Mutating an antibody Fv against Antitoxin

The target is Antitoxin: MDSKQLLDRITINPEVMIGKPTIRGLRITVEQILKALAAGITVQELLEDYPELEPEDIQAVLLYAAELVSEEQVFEVGTGT

The starting Fv, numbered sequentially along each chain: VH: QVQLQESGPGLVKPSETLSLTCTVSGFLSSLALYHWVRQAPGKGLEWLGVINDKGGTRYNTPFTSRLTISVDTSKNQFSLKLSSVTAADTAVYYCAREEMGTFDHWGQGTLVTVSS VL: EIVLTQSPDFQSVTPKEKVTITCRASQSVGKSLHWYQQKPDQSPKLLIKHATVLVSGIPSRFSGSGSGTDFTLTINSLEAEDAATYYCQQISPTSLTFGQGTKLEIK

All structures and outcomes described here are computed predictions, and none has been measured in an experiment.

Round 1. What happens with heavy-chain S30N/M100I and light-chain S32R?

Result: The variant scores below the starting baseline. In the baseline, heavy-chain S30 hydrogen-bonds to target K20 and E31, heavy-chain M100 rests against target I28, Q32 and Y50, and light-chain S32 hydrogen-bonds to target E52. The variant cannot be placed reliably on the target, so its contacts are unknown and no single mutation can be blamed.

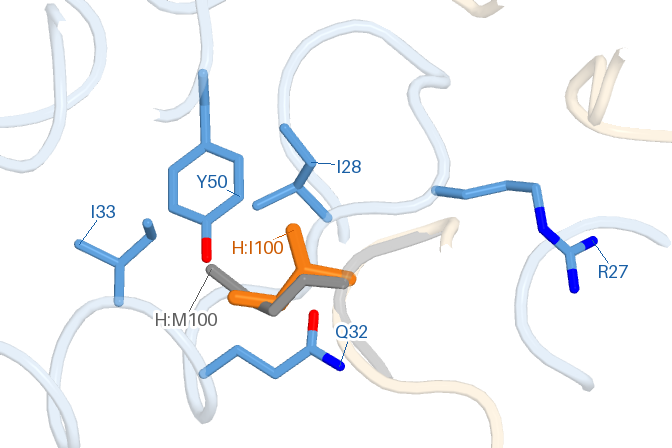
Heavy-chain M100I, with the old side chain gray, the new one orange, and target R27, I28, Q32, I33 and Y50 blue. In every panel, a dashed line is a polar contact in that particular model; the discussion ignores those that don't recur across predictions.

Round 2. How does heavy-chain R58Q fare with light-chain T52V?

Result: The pair is predicted to boost binding and becomes the baseline. Heavy-chain Q58 keeps arginine's contact with target E15 and adds a hydrogen bond to its backbone. Light-chain V52 settles against target P51, which threonine only grazes. An amide suits an exposed backbone and valine suits a nonpolar proline ring, so either mutation could be responsible.

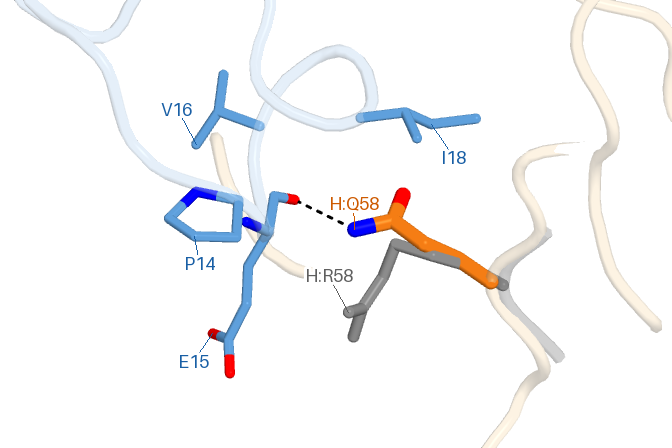
Heavy-chain R58Q beside target P14, E15, V16 and I18.

Round 3. What about heavy-chain L31M with light-chain G30Y?

Result: This design scores below the baseline. Heavy-chain M31 meets target E31, Q32 and K35 as leucine does. Light-chain Y30 leans on target E52, which gains a hydrogen bond to light-chain H50 but loses one to the light-chain K31 backbone. The cost may lie in that rearrangement or in methionine's length and flexibility.

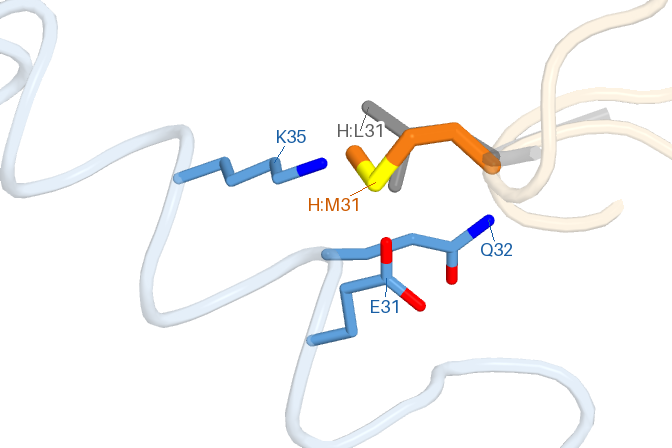
Heavy-chain L31M with target E31, Q32 and K35.

Round 4. What does heavy-chain E98N do?

Result: It is predicted to diminish binding greatly. Heavy-chain E98 forms a salt bridge with target R27, and with asparagine there the model finds no dependable binding arrangement. Asparagine is shorter and uncharged, which suggests that reaching this arginine with a negative charge anchors the interface.

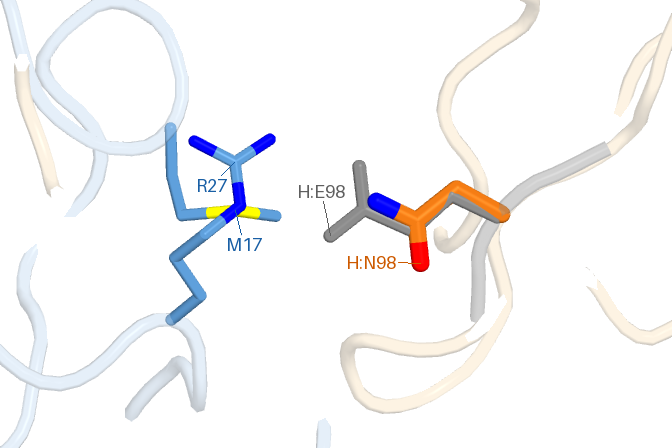
Heavy-chain E98N, overlaid on the earlier design's pose, near target M17 and R27.

Round 5. How do heavy-chain S30G and light-chain G30S perform together?

Result: They score below the baseline. Heavy-chain G30 retains the backbone hydrogen bond to target K20 but has no hydroxyl to bond with target E31. Light-chain S30 gains a hydrogen bond to target E52, while light-chain V52 loses its contact with target P51. The new bond apparently fails to offset the losses.

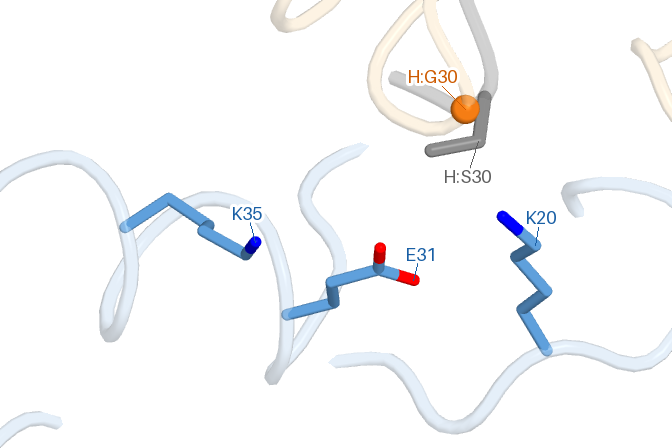
Heavy-chain S30G next to target K20, E31 and K35.

Round 6. What is the effect of light-chain K31G?

Result: The design scores about level with the baseline, which stays as it is. Glycine gives up lysine's packing against target P51 and E52 but preserves the backbone hydrogen bond to E52. The lysine side chain therefore seems to add little.

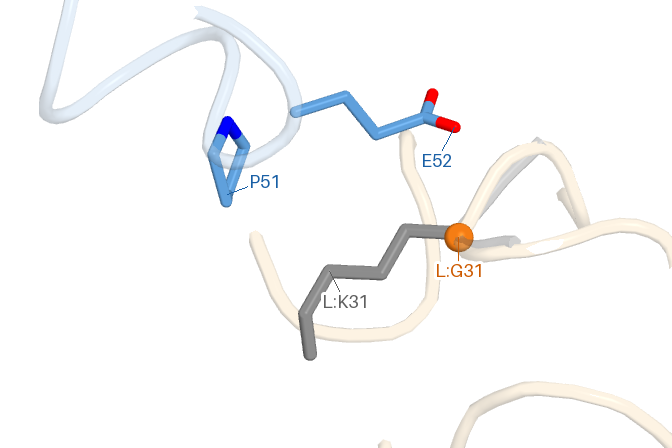
Light-chain K31G beside target P51 and E52.

Round 7. What comes of heavy-chain S30F/I51W/E98Y?

Result: The variant scores far below the baseline, and no trustworthy complex emerges. Large aromatics replace the serine that bonds to target K20 and E31, an isoleucine that just brushes target I18, and the glutamate paired with target R27. Given round 4, losing the salt bridge could be enough, though crowding may contribute.

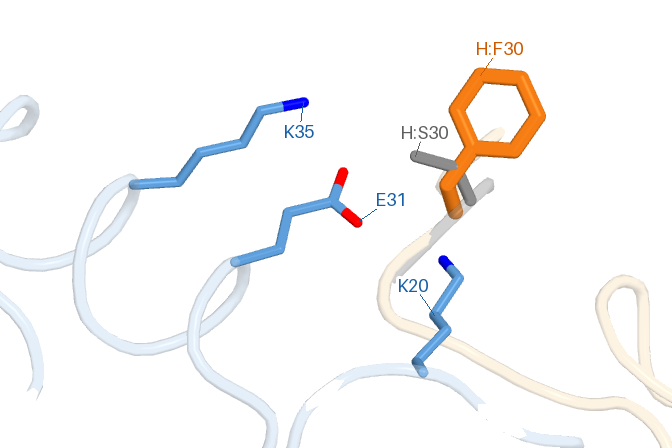
Heavy-chain S30F, overlaid on the earlier design's pose, with target K20, E31 and K35.

Round 8. How does heavy-chain S30K fare?

Result: This mutation is predicted to diminish binding sharply. Serine hydrogen-bonds to target K20 and E31, whereas the lysine variant has no reliable placement. Although lysine might pair with E31, it brings a long, positive side chain near target K20 and K35, so bulk and charge repulsion are plausible causes.

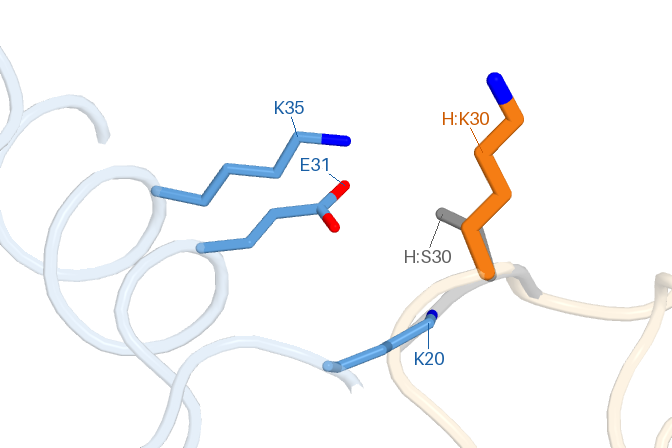
Heavy-chain S30K among target K20, E31 and K35.

Round 9. What happens with heavy-chain D104Q?

Result: It scores above the baseline and is carried forward. Neither residue at this CDR-H3 position touches the target consistently, and the only contact change is that light-chain K31 stops packing against target P51. The contacts do not explain the gain, although removing a negative charge could act indirectly.

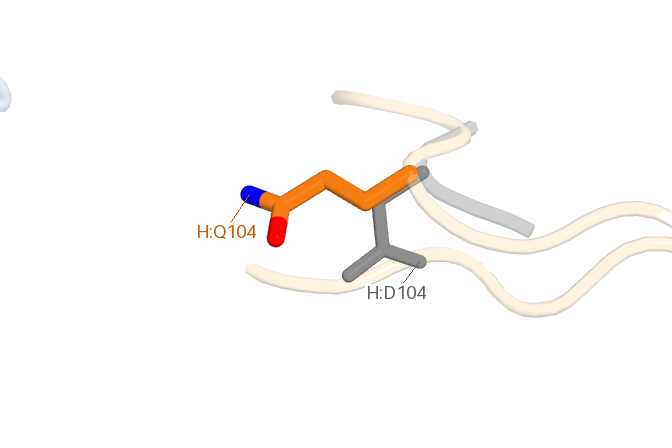
Heavy-chain D104Q, with no target residue close enough to be drawn.

Round 10. What does heavy-chain N52D do?

Result: The mutation is predicted to diminish binding. Aspartate keeps asparagine's contact with target I18 and adds a salt bridge to target K20, while light-chain K31 and V53 pick up target P51 and D49, respectively. These gains leave the outcome unexplained. Perhaps, in this setting, stripping water from the charges costs more than pairing them returns.

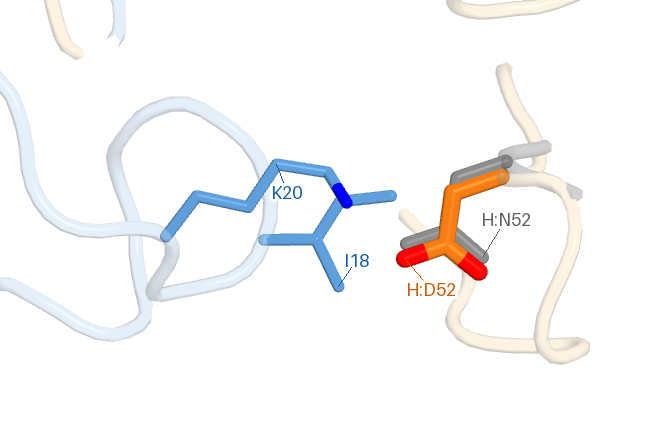
Heavy-chain N52D beside target I18 and K20.

Round 11. How does heavy-chain L33I compare?

Result: It scores below the baseline. Leucine lies against target M17, while isoleucine reaches both M17 and I18, and light-chain V53 gains contact with target D49. The extra contacts do not account for the drop, but a side chain that branches next to the backbone may fit this spot less comfortably.

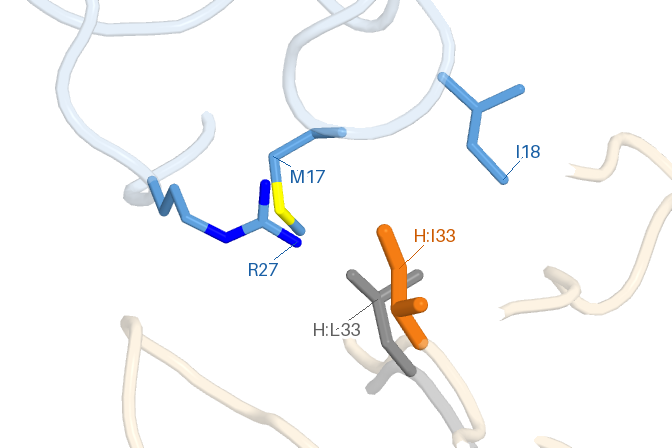
Heavy-chain L33I with target M17, I18 and R27.

Round 12. What about heavy-chain L31V?

Result: Valine is predicted to boost binding and joins the baseline. It keeps leucine's packing against target E31, Q32 and K35 and the backbone hydrogen bond to Q32. Next door, heavy-chain S30 gains a hydrogen bond to target K35, suggesting that the shorter side chain lets the loop sit more snugly against the helix.

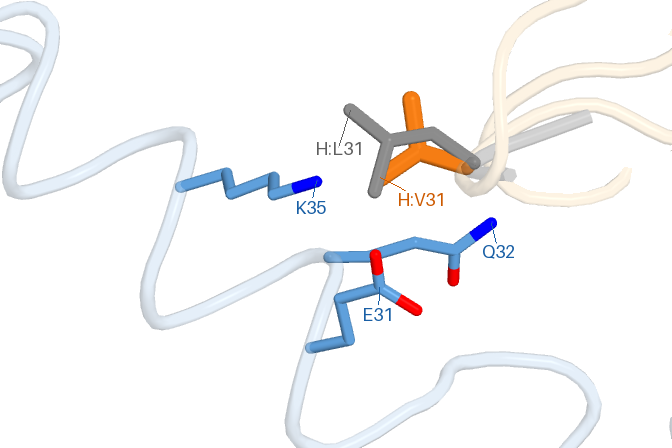
Heavy-chain L31V next to target E31, Q32 and K35.

Round 13. What follows from heavy-chain G56W/Q58L with light-chain S32H?

Result: The combination scores far below the baseline, and its position on the target is uncertain. Leucine lacks the amide with which heavy-chain Q58 can bond to the target E15 backbone. Tryptophan adds bulk where glycine skims target I18, and histidine replaces a serine bonded to target E52. Any of these could contribute.

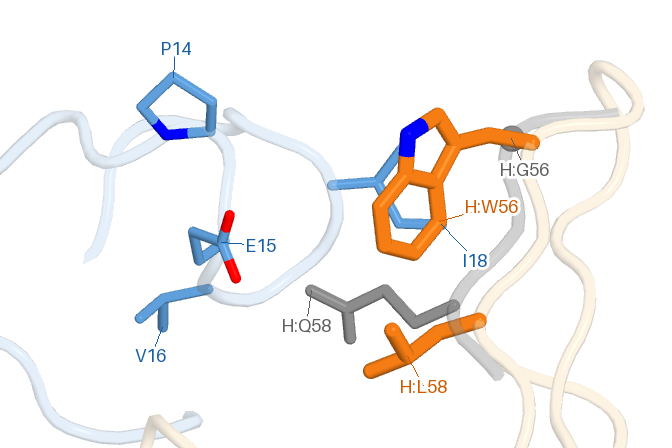
Heavy-chain G56W/Q58L near target P14, E15, V16 and I18.

Round 14. How does heavy-chain N52D behave with heavy-chain V31 in place?

Result: Predicted binding is essentially unchanged, and the mutation is not kept. Aspartate again holds target I18 and forms a salt bridge with target K20, now also packing against it. Heavy-chain M100 gains contact with target Y50, but heavy-chain S30 loses its backbone hydrogen bond to K20, so gains and losses may cancel.

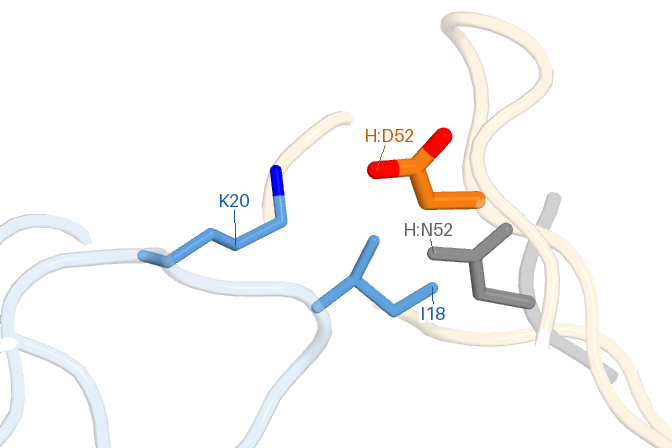
Heavy-chain N52D with target I18 and K20.

Round 15. What is the effect of light-chain K31N/I91Y/T94N?

Result: Together they are predicted to diminish binding greatly. Light-chain N31 still touches target E52 but loses the backbone hydrogen bond, and light-chain N94 and H50 gain hydrogen bonds to target E15 and E52, respectively. Light-chain Y91 lies against target R27 as isoleucine does, while heavy-chain E98 loses its packing there and heavy-chain M100 trades target I28 for Y50. Tyrosine may crowd the R27 site, though its effect is not isolated.

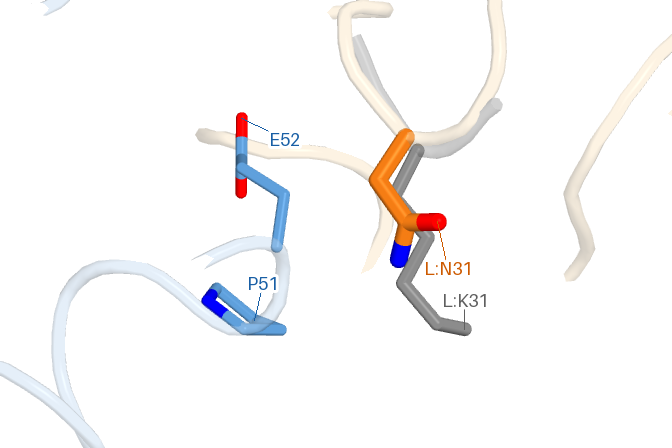
Light-chain K31N beside target P51 and E52.

Round 16. What happens with heavy-chain N52D/E99Y and light-chain I91S?

Result: This set scores above the baseline, and all three mutations are kept. The changes around target K20 and Y50 repeat those of round 14. Heavy-chain Y99 now rests on target Q32, whereas glutamate has no lasting contact. Light-chain S91 only grazes target R27, but light-chain L96 now meets that arginine and light-chain P93 reaches target G25. Since N52D alone is neutral on this baseline, the gain probably involves one or both of the other mutations.

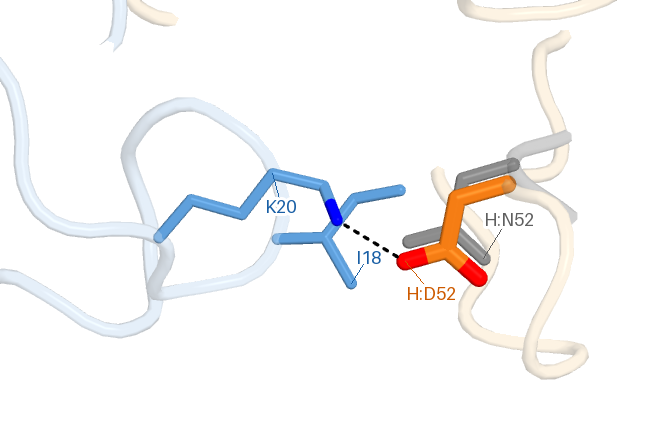
Heavy-chain N52D next to target I18 and K20.

Round 17. How does light-chain P93L fare?

Result: It scores about the same as the baseline, so proline stays. Proline contacts target V16 and G25 and makes a backbone hydrogen bond to target R27, while leucine merely brushes R27. Heavy-chain E98 also loses its packing against that arginine. Heavy-chain Q58 may compensate by bonding to the target P14 backbone and settling against target E15.

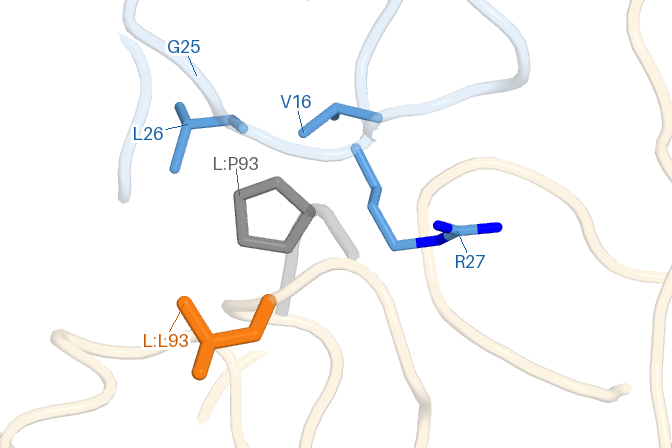
Light-chain P93L with target V16, G25, L26 and R27.

The best design is the one from round 16, carrying heavy-chain L31V/N52D/R58Q/E99Y/D104Q and light-chain T52V/I91S. It scores far above the start, and its interface is predicted with confidence.

Its sequence is: VH: QVQLQESGPGLVKPSETLSLTCTVSGFLSSVALYHWVRQAPGKGLEWLGVIDDKGGTQYNTPFTSRLTISVDTSKNQFSLKLSSVTAADTAVYYCAREYMGTFQHWGQGTLVTVSS VL: EIVLTQSPDFQSVTPKEKVTITCRASQSVGKSLHWYQQKPDQSPKLLIKHAVVLVSGIPSRFSGSGSGTDFTLTINSLEAEDAATYYCQQSSPTSLTFGQGTKLEIK

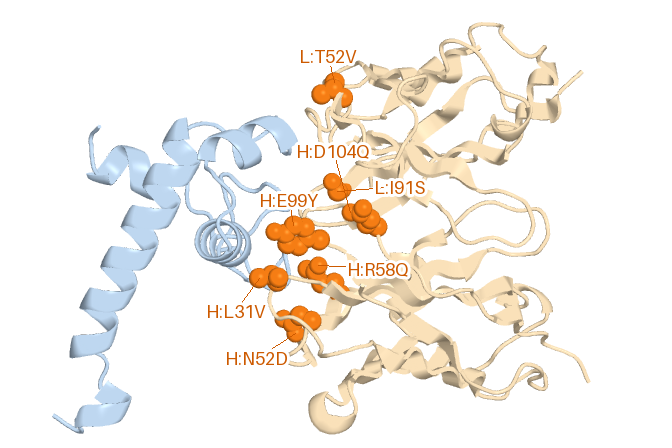
The whole final complex, with the target pale blue, the binder pale orange, and side chains that differ from the start as orange spheres.

What does this target want from a binder? The predictions favor glutamate at heavy-chain 98 to pair with target R27. Against the target helix bearing E31, Q32 and K35, they favor a small, hydrogen-bonding serine at heavy-chain 30 and a compact valine at heavy-chain 31. Leucine is preferred to isoleucine at heavy-chain 33, beside target M17, and glutamine to aspartate at heavy-chain 104, outside the contact surface.

Other preferences rest on combined mutations and are less certain. Heavy-chain Q58 offers an amide to the target E15 backbone, heavy-chain Y99 and M100 together cover target I28, Q32 and Y50, and a small light-chain S91 may leave room around target R27. Light-chain S32 and H50 supply hydrogen bonds to target E52. Heavy-chain D52 pairs with target K20 but brings no predicted gain alone.

The predictions argue most clearly against losing the acid at heavy-chain 98 or placing lysine at heavy-chain 30, and more tentatively against bulky residues at light-chain 32 and 91. They also warn against judging a mutation by its added contacts, since a new salt bridge or broader packing can accompany weaker predicted binding.